Client: The target is the Lysozyme inhibitor LprI N-terminal domain-containing protein from an unclassified Lysobacter, possibly one domain of it. Target sequence: MLLPILLAAATCGLPPDSNLDSVIAFGNSTSYPLGMKTCKQLFPEHSDAYDAALKEWKAANVDKVKAGRGIIAEEGRRTGVDTIGMIRDNQIWLDERLRAAPKEQQTNSCNQLLKEIRGDGDGDPASGSNG
The binder is an antibody Fv, with residues numbered sequentially along each chain. Starting heavy and light variable domains: VH: EVQLQQSGPELVKPGASVKMSCKASGYTDYPGIMHWVKQKPGQGLEWIGYIIIKYGSTKYNEKFKGKATLTSDKSSSTAYMELSSLTSEDSAVYYCARPQADNYWGQGTLVTVSA VL: DIVMTQSPATLSVTPGDRVSLSCRASQSVEYDLHWYRQKSHESPRLLIKYASTLQSGIPSRFSGSGSGSDFTLSINSVEPEDVGVYYCQNDEINYLTFGSGTKLEIK

Predicted starting complex, target first:
Amino acid sequence: MLLPILLAAATCGLPPDSNLDSVIAFGNSTSYPLGMKTCKQLFPEHSDAYDAALKEWKAANVDKVKAGRGIIAEEGRRTGVDTIGMIRDNQIWLDERLRAAPKEQQTNSCNQLLKEIRGDGDGDPASGSNG
Amino acid sequence: EVQLQQSGPELVKPGASVKMSCKASGYTDYPGIMHWVKQKPGQGLEWIGYIIIKYGSTKYNEKFKGKATLTSDKSSSTAYMELSSLTSEDSAVYYCARPQADNYWGQGTLVTVSA
Amino acid sequence: DIVMTQSPATLSVTPGDRVSLSCRASQSVEYDLHWYRQKSHESPRLLIKYASTLQSGIPSRFSGSGSGSDFTLSINSVEPEDVGVYYCQNDEINYLTFGSGTKLEIK
């Protein structure tokens, strides 16, 4: 939810040479750890899968996240807006909604997030964790 | 268990300022969003804004910009609201609340502005 | 900004009546509509969240329905303890809005 909104706003204001993959990776670096922390609290029986997926994603995306943070911070300097803080605060708002949601929605959201972090189309746990 | 404890009632003069507090206890390691809500006697609920206690970042209802100032103390898990340039329109009960996450409301702080 | 309009403003009923309280949003809020009751001298209490999810400890005579811009809180058989003011509330990213309120009285 937040990432598509961030991307729409960012593409309207981004410099011409922006690396969209890096901006996406930065957005995910704010949402994935918070979402996985909440999902572990809601579904502790899946904690190992959540931790493994997040660890693998972080390792694979270090350079993209660093580059994306730089792009977003430069946009903030150009416009006088705390862009890094705004992205963080929106993720906190969305996390509060997840915590308040009915159980079925929490389950679906956490499953969807795990699929997204793993990077395969279905995120199927039965197909193995190295996807 | 989360509890929201607000500071006691305030009797203040027009033109003065007042600062009230909302201490959140029972937090785990998640800082949460704290909302503030105004209710004049016999009237409805009016959202003032929120603060994220951990970061001090705020969002205000446009109506309350310049009237209300939200601050926090992360170490004590306490949110504050200051109302400035008080008039009789500011006489109300003020609630802190976490309606999105788990529906906790403070008991309210009564502010009475009288000459 | 989203405006939440509740009707009627006041509803006077006899115990046992079935009642419906309306909340209309100025634009679609999907399911992000919550219902509160406030008794005299108390903080508001959440009854229903996300249009239809009844909260723990709330009697089953309460129900909620609707989506988009039109929502209804129903009390299937009103009891004297149900007196109070009922508010709908929407939460959008970075913003909260309360409805105008419906006062429920026993007459």
What does the binding site look like?

Consultant: It is mostly helical, with a short loop at Ala101 and Pro102. Trp93 offers a broad aromatic surface, with Ile92 beside it. Around them lie acidic residues (Asp89, Asp95, Glu96) and basic ones (Lys37, Arg88, Arg97, Arg99). In the starting design, heavy Asp29 pairs with Lys37, heavy Arg98 with Glu96, and light Asp32 and Asp91 with Arg97. Heavy Ile33 packs on Ile92, Trp93 and Glu96. The structures are computed, and every shift in binding is a prediction, not a measurement. The starting design is the first reference.

Client: How would binding to the target shift if the binder took on heavy p.Asp29Gly, p.Tyr50Phe and p.Arg98Pro with light p.Tyr50Leu?

Consultant: It would probably weaken greatly, so the reference stands. In the reference, heavy Asp29 and Arg98 form salt bridges with Lys37 and Glu96, heavy Tyr50 packs on Trp93, and light Tyr50 packs on Pro102. The mutant has no reliably predicted placement, so its own contacts can't be read. Glycine and proline carry no charge, so losing both salt bridges may contribute.

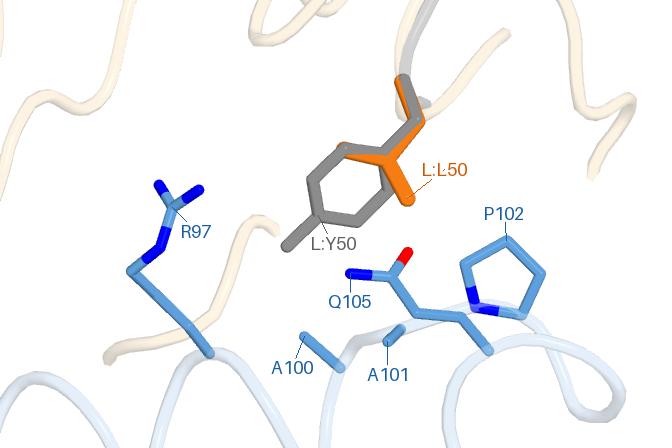
Light p.Tyr50Leu, with the mutant laid onto the earlier design's pose, near target Arg97, Ala100, Ala101, Pro102 and Gln105; the old side chain is gray, the new one orange and the target blue. Each close-up shows one of several predicted models, with close polar atoms joined by dashes; only those that persist from model to model count as bonds in the text.

Client: If we make heavy p.Asp29Leu and p.Tyr30Ala, do we lose affinity?

Consultant: Yes, affinity is predicted to fall, and the reference is kept. Both residues sit in CDR-H1. Asp29 gives up its salt bridge and backbone hydrogen bond to Lys37, and Leu29 only grazes Gln41. Tyr30 packed on Glu96 and Arg99, whereas Ala30 has no lasting contact. Light Asp91 also loses its backbone hydrogen bond to Arg97. A likely reason is that leucine cannot pair with a lysine and alanine is too small to replace tyrosine.

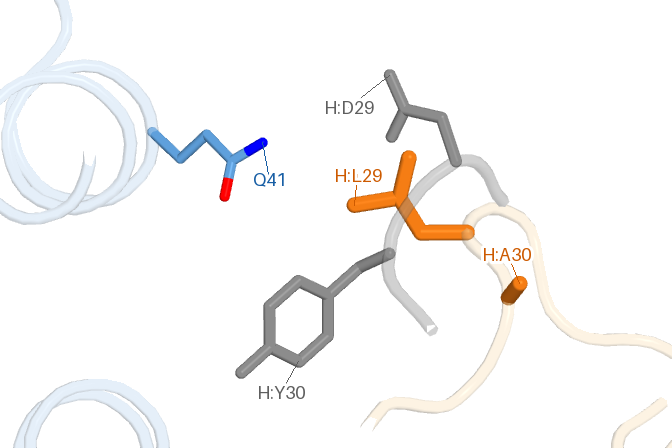
Heavy p.Asp29Leu and p.Tyr30Ala near target Gln41, with the old binder laid onto the new pose.

Client: Does the set heavy p.Tyr30Arg, p.Gly32Leu and p.Gln100Leu weaken the interaction between the binder and the target?

Consultant: No, the interaction is predicted to tighten, and this mutant becomes the reference. Tyr30 packed on Glu96 and Arg99. Arg30 still packs on Arg99, despite the like charge, and adds a salt bridge to Glu96. Leu32, also in CDR-H1, makes no steady contact, and Leu100 in CDR-H3 swaps packing on Trp93 for a light touch on Ala100. The new charge pairing may help, but the mutations came together, so none can be credited alone.

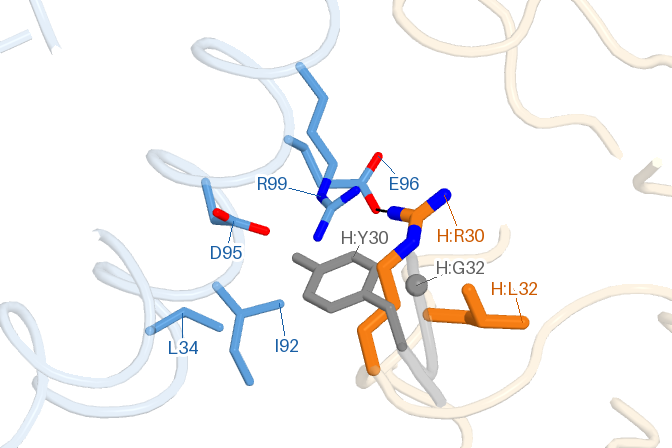
Heavy p.Tyr30Arg and p.Gly32Leu near target Leu34, Ile92, Asp95, Glu96 and Arg99.

Client: Should heavy p.Arg30Phe, p.Ile33Arg, p.Tyr55Phe and p.Leu100Gln, taken together, be considered a gain-of-binding variant?

Consultant: No, it is predicted to lose binding, by a wide margin, and the reference holds. Arg30 pairs with Glu96, Ile33 packs on Ile92, Trp93 and Glu96, and Tyr55 in CDR-H2 packs on Arg88 and Ile92. Leu100, which returns here to the original glutamine, touches little. The mutant's position on the target is too uncertain to read. One plausible problem is a charged arginine replacing Ile33 against greasy Ile92 and Trp93.

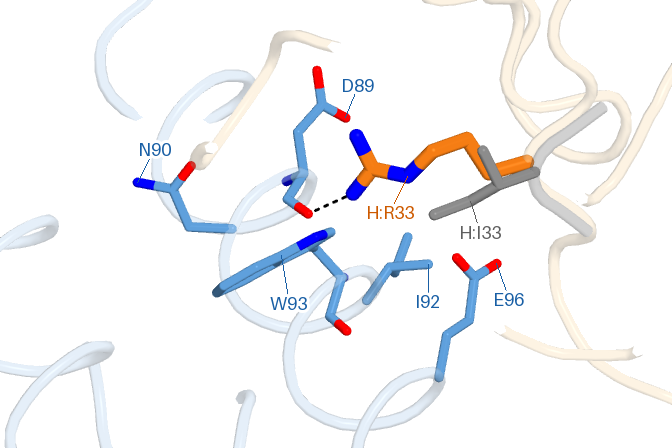
Heavy p.Ile33Arg near target Asp89, Asn90, Ile92, Trp93 and Glu96.

Client: Could you advise me whether light p.Asp91Glu with p.Glu92Gln weakens or strengthens the grip of this binder on the target?

Consultant: The predictions say it strengthens it, and both CDR-L3 mutations enter the reference. Asp91 formed a salt bridge with Arg97. Glu91 instead hydrogen-bonds to Trp93 and packs on it, while neighboring light Ile93 gains packing on Asn90. Residue 92 merely brushes Trp93 before and after. Glutamate's extra length may let it use the tryptophan better, though the pair was not separated.

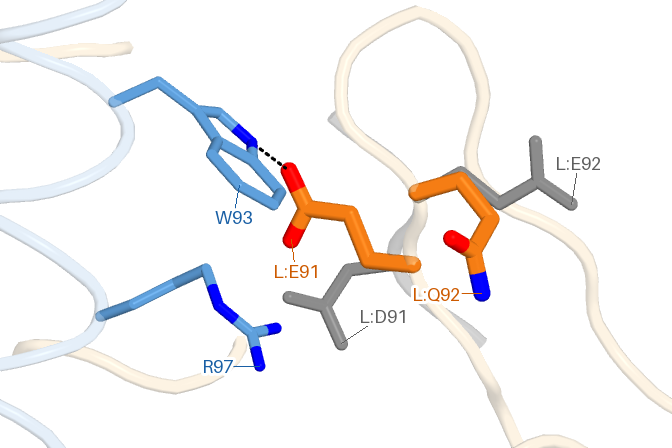
Light p.Asp91Glu and p.Glu92Gln near target Trp93 and Arg97.

Client: Does combining heavy p.Pro31Ser, p.Ile33Pro and p.Arg98Phe with light p.Ile93Glu improve binding to the target?

Consultant: No, it is predicted to make binding much worse, leaving the reference in place. Pro31 packs on Ile92, Ile33 on Ile92, Trp93 and Glu96, and light Ile93 on Asn90 and Trp93. Ile33 also makes a backbone hydrogen bond to Glu96, and Arg98 a salt bridge to the same residue. No trustworthy complex is predicted for the mutant. Proline lacks the backbone NH of other residues and phenylalanine lacks a charge, so both polar links to Glu96 may suffer.

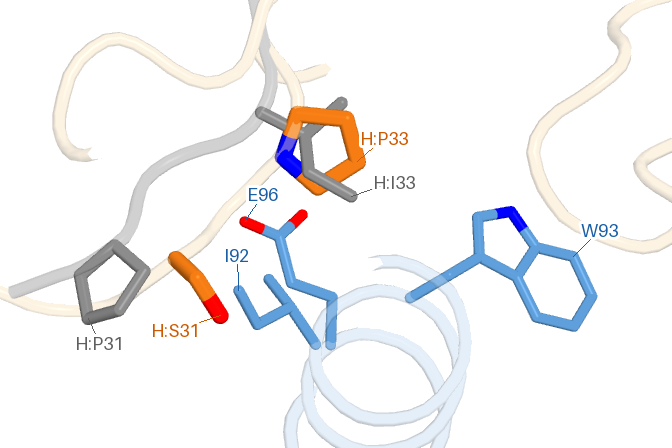
Heavy p.Pro31Ser and p.Ile33Pro near target Ile92, Trp93 and Glu96, with the mutant laid onto the earlier design's pose.

Client: How would binding shift if the binder took on heavy p.Ile33Leu, p.Ile52Phe and p.Tyr55Gly with light p.Tyr50Leu?

Consultant: It would probably weaken greatly, and the reference does not change. Ile33, Ile52 and Tyr55 all pack on Ile92, with Ile52 also reaching Asp89 and Tyr55 reaching Arg88. Light Tyr50 in CDR-L2 covers Ala101 and Pro102. The mutant's pose is again unreliable. Glycine has no side chain to cover Arg88 and Ile92, which may be part of the loss, but the other mutations can't be ruled out.

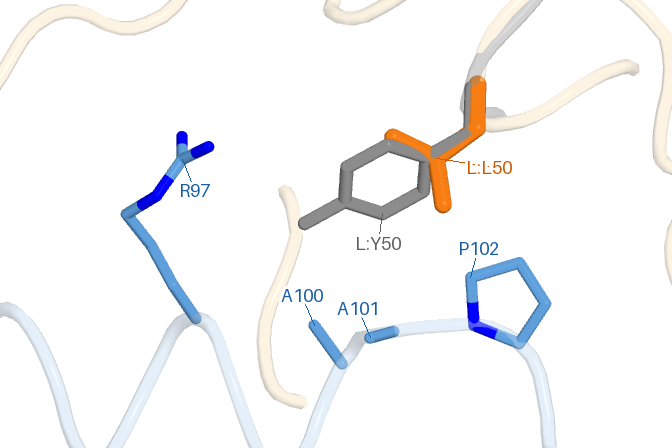
Light p.Tyr50Leu near target Arg97, Ala100, Ala101 and Pro102, with the mutant laid onto the earlier design's pose.

Client: If we make heavy p.Arg30Gln and p.Ala101Lys with light p.Tyr31Leu and p.Ile93Thr, do we lose affinity?

Consultant: Yes, a large drop in affinity is predicted, so these mutations are dropped. Arg30 now sits near like-charged Arg99 without a listed salt bridge, and Gln30 has no steady contact. Ala101 lightly touches Glu96 and Ala100, while Lys101 only skims Arg99. Light residue 31 is out of contact either way. Thr93 keeps Trp93 but loses Asn90. Placing lysine near Arg99 may be unfavorable, yet these modest contact changes don't fully explain so large a loss.

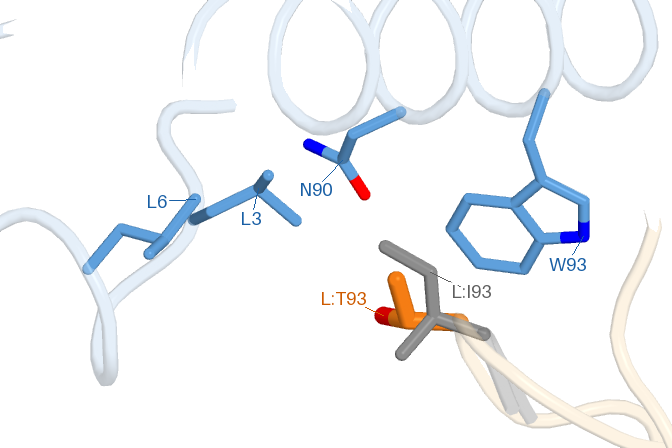
Light p.Ile93Thr near target Leu3, Leu6, Asn90 and Trp93.

Client: Does the set heavy p.Pro31Leu, p.Arg98Lys and p.Ala101Ile with light p.Tyr31Arg weaken the interaction?

Consultant: Yes, the predictions have it weakening the interaction severely, and the reference remains. The contacts barely hint at why. Leu31 still packs on Ile92, and Lys98 keeps the salt bridge to Glu96. Ile101 touches Ala100 but no longer Glu96, and light Arg31 reaches nothing, like the tyrosine before it. Keeping a charge or a greasy contact is evidently not enough here, and the cause stays open.

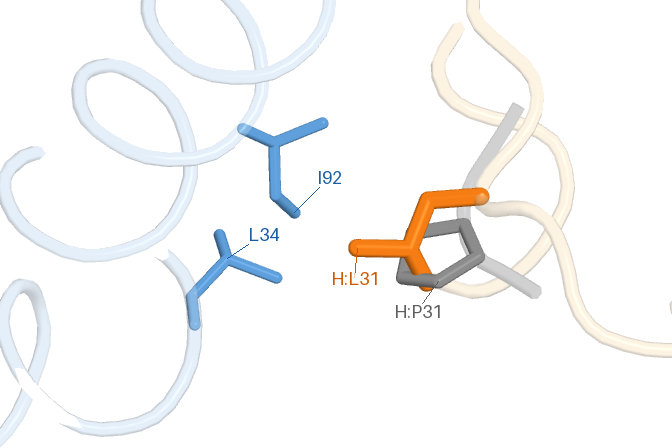
Heavy p.Pro31Leu near target Leu34 and Ile92.

Client: Should heavy p.Tyr55Ile and p.Ala101Pro with light p.Gln92Leu be considered a gain-of-binding variant?

Consultant: No, it is predicted to lose a great deal of binding, and the reference stays. Ile55 still packs on Arg88 but loses Ile92, perhaps because it is smaller than tyrosine. Pro101 gains packing on Glu96, Arg99 and Ala100, and light Tyr50 gains Ala100. Against that, heavy Ile33 loses its backbone hydrogen bond to Glu96. Light Leu92 touches Trp93 as faintly as Gln92 did. The added contacts evidently don't compensate.

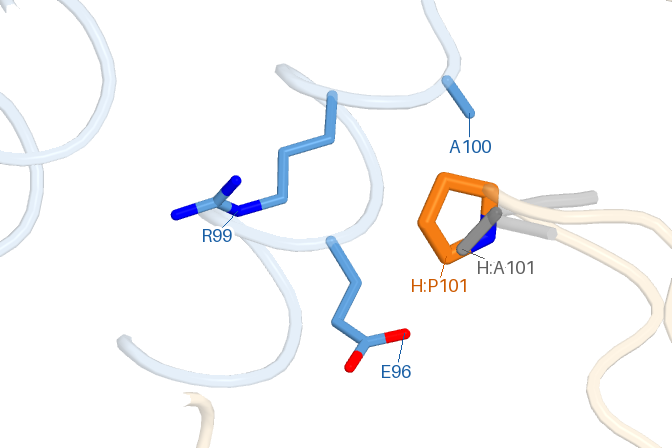
Heavy p.Ala101Pro near target Glu96, Arg99 and Ala100.

Client: Could you advise me whether heavy p.Pro99Ile with p.Ala101Val weakens or strengthens the grip on the target?

Consultant: Neither; the grip is predicted to be essentially unchanged, and the reference is retained. Both positions are in CDR-H3. Residue 99 doesn't engage the target before or after. Val101 packs on Glu96, where Ala101 only touched it and Ala100. Valine is slightly larger, which may explain the firmer contact, but it brings no predicted benefit here.

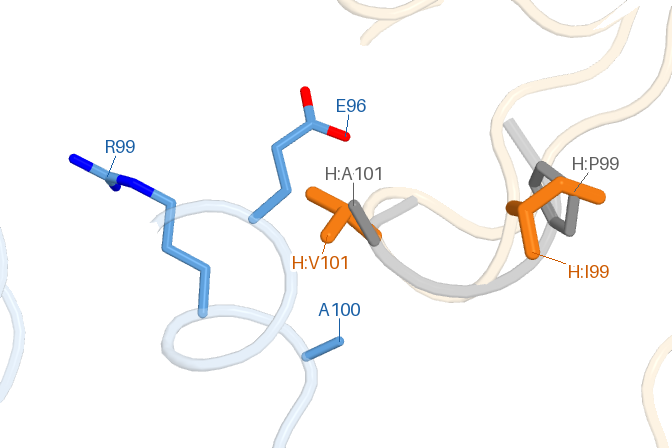
Heavy p.Pro99Ile and p.Ala101Val near target Glu96, Arg99 and Ala100.

Client: Does heavy p.Ala101Val, this time with light p.Tyr31Asp and p.Leu96Ile, improve binding?

Consultant: No, it is predicted to be roughly neutral, so the reference carries on. Val101 again packs on Glu96. Light Asp31 in CDR-L1 picks up a hydrogen bond to Gln105 that Tyr31 lacked, while residue 96 stays out of steady contact. The new polar contact may lie too far toward the edge to matter much.

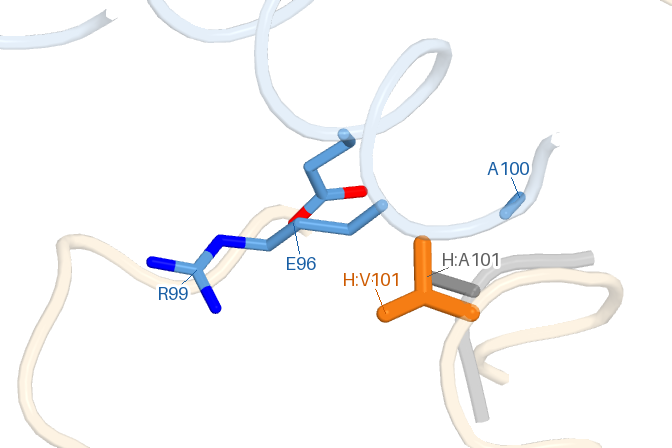
Heavy p.Ala101Val near target Glu96, Arg99 and Ala100.

Client: How would binding shift if the binder took on heavy p.Ile52Val and p.Arg98Glu with light p.Tyr50Glu?

Consultant: It would probably weaken greatly, and the reference is untouched. Ile52 packs on Asp89 and Ile92, Arg98 pairs with Glu96, and light Tyr50 packs on Ala101 and Pro102. The mutant has no dependable predicted pose. The likeliest trouble is charge: glutamate at heavy 98 would put a negative group where Arg98 met the negative Glu96.

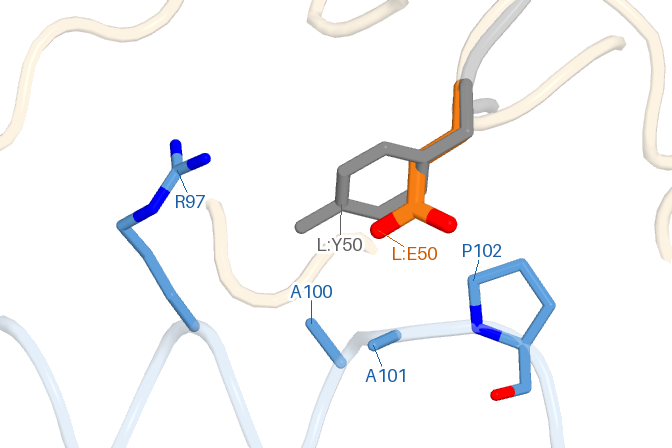
Light p.Tyr50Glu near target Arg97, Ala100, Ala101 and Pro102, with the mutant laid onto the earlier design's pose.

Client: If we make heavy p.Arg30Tyr and light p.Glu91Asp, both returns to the original residues, do we lose affinity?

Consultant: Yes, affinity is predicted to fall, so Arg30 and Glu91 stay. Tyr30 looks busy, packing on Leu34 and Arg99 and hydrogen-bonding to Asp95, Glu96 and Arg99. Asp91 regains the salt bridge to Arg97 but gives up Trp93, although light Asn94 now packs there. Elsewhere, heavy Ile33 loses its backbone hydrogen bond to Glu96, light Tyr50 loses Ala101 and light Ile93 loses Asn90. Those scattered losses may outweigh the gains.

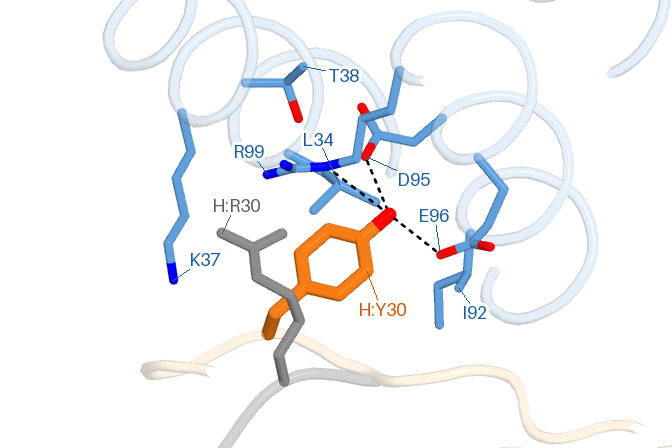
Heavy p.Arg30Tyr near target Leu34, Lys37, Thr38, Ile92, Asp95, Glu96 and Arg99.

Client: Does heavy p.Leu32Trp with light p.Asp32Asn and p.Tyr50Gln weaken the interaction?

Consultant: Yes, it is predicted to weaken the interaction, and the reference is kept. Light Asp32 had a salt bridge with Arg97; uncharged Asn32 only grazes it, a plausible part of the loss. Gln50 keeps Pro102 but drops Ala101, and heavy Trp32 finds no steady contact. Hydrogen bonds from heavy Ile33 to Glu96, light Lys49 to Ala100 and light Glu91 to Trp93 also vanish. Heavy Leu100 packing on Trp93 and light Asn94 bonding to Asn90 don't make up for them.

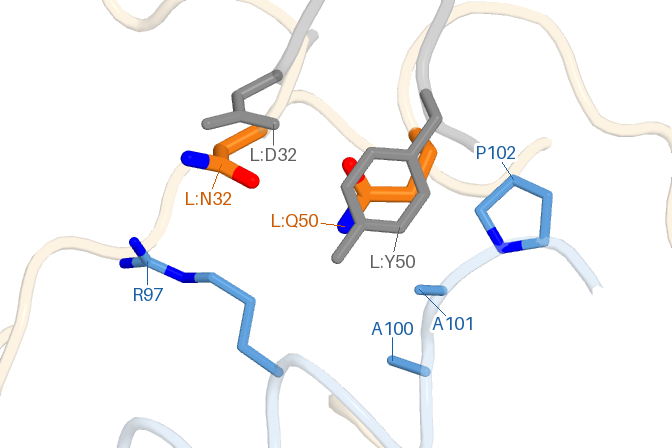
Light p.Asp32Asn and p.Tyr50Gln near target Arg97, Ala100, Ala101 and Pro102.

Client: Should heavy p.Lys54Glu and p.Ala101Val with light p.Val29Ile and p.Tyr95Gly be considered a gain-of-binding variant?

Consultant: Yes, it is predicted to gain binding, and all the mutations join the reference. Only Val101 touches the target, now packing on Arg99. Heavy 54, light 29 and light 95 make no steady contact before or after. The gains appear in CDR-H1: Asp29 packs on Lys37 and hydrogen-bonds to Gln41, and Arg30 hydrogen-bonds to Thr38. Since p.Ala101Val also featured in two neutral mutants, it probably isn't sufficient alone, but the contacts don't show which partner matters.

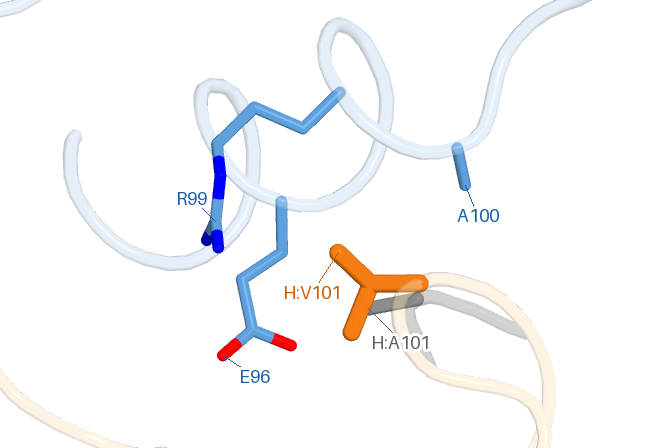
Heavy p.Ala101Val near target Glu96, Arg99 and Ala100.

Client: Could you advise me whether heavy p.Arg30Gly and p.Ile33Met with light p.Gln55Glu and p.Ile93Asn weakens or strengthens the grip?

Consultant: It is predicted to weaken it, and the reference stands. Arg30 pairs with Asp95, hydrogen-bonds to Thr38 and Gln41, and packs on Arg99. Gly30, with no side chain to do this, barely meets Lys37, a likely contributor. Asp29 also loses its packing and backbone hydrogen bond to Lys37. Met33 keeps Trp93 and Glu96 but drops Ile92. Light Asn93 keeps Trp93 and gains a hydrogen bond to Asn90, and light residue 55 is uninvolved.

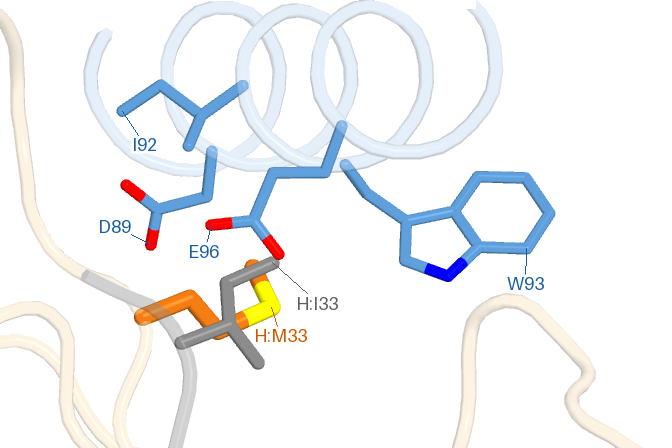
Heavy p.Ile33Met near target Asp89, Ile92, Trp93 and Glu96.

Client: Which design is best overall, and how does it differ from the start?

Consultant: It is the current reference, predicted to bind far better than the start. It carries heavy p.Tyr30Arg, p.Gly32Leu, p.Lys54Glu, p.Gln100Leu and p.Ala101Val, and light p.Val29Ile, p.Asp91Glu, p.Glu92Gln and p.Tyr95Gly. Final heavy and light variable domains: VH: EVQLQQSGPELVKPGASVKMSCKASGYTDRPLIMHWVKQKPGQGLEWIGYIIIEYGSTKYNEKFKGKATLTSDKSSSTAYMELSSLTSEDSAVYYCARPLVDNYWGQGTLVTVSA VL: DIVMTQSPATLSVTPGDRVSLSCRASQSIEYDLHWYRQKSHESPRLLIKYASTLQSGIPSRFSGSGSGSDFTLSINSVEPEDVGVYYCQNEQINGLTFGSGTKLEIK

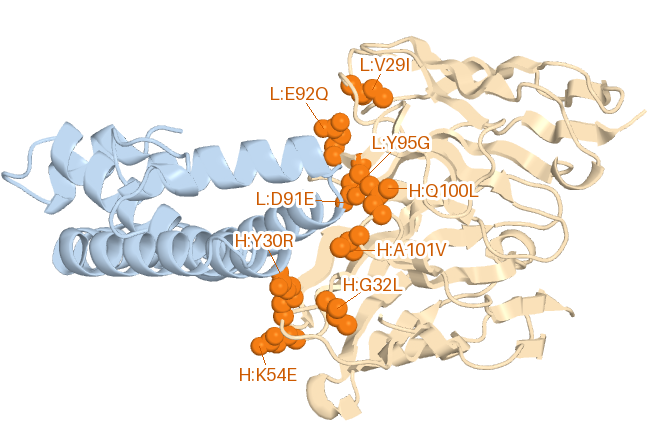
The whole final complex, with the target pale blue, the binder pale orange and the side chains that differ from the start shown as orange spheres.

Client: What does this target want from a binder?

Consultant: The predictions favor charges matched to the target's own. Heavy Asp29 suits Lys37, heavy Arg98 suits Glu96 and light Asp32 suits Arg97; every mutant that changes one of them is predicted to lose. At heavy 98 even lysine, which keeps the salt bridge, sits in a losing set. Heavy Arg30 can reach Asp95, Thr38 and Gln41, and each replacement tried for it falls in a weaker mutant.

Around Ile92 and Trp93, they favor well-fitted greasy or aromatic side chains: isoleucine at heavy 33, heavy 52 and light 93, proline at heavy 31 and tyrosine at heavy 55. Light Tyr50 does the same for Ala101 and Pro102. Light Glu91 looks better than aspartate, as it engages Trp93. Heavy 101 tolerates valine, while lysine, isoleucine and proline there appear only in losing sets.

What to avoid, on these predictions, is reversing a paired charge, putting a charge against the greasy patch, or trimming a packed side chain to glycine. Extra contacts alone are a poor guide, since some mutants gain them and still weaken. Most mutations were tried in groups, so these position-by-position lessons are leads to test singly, not settled rules.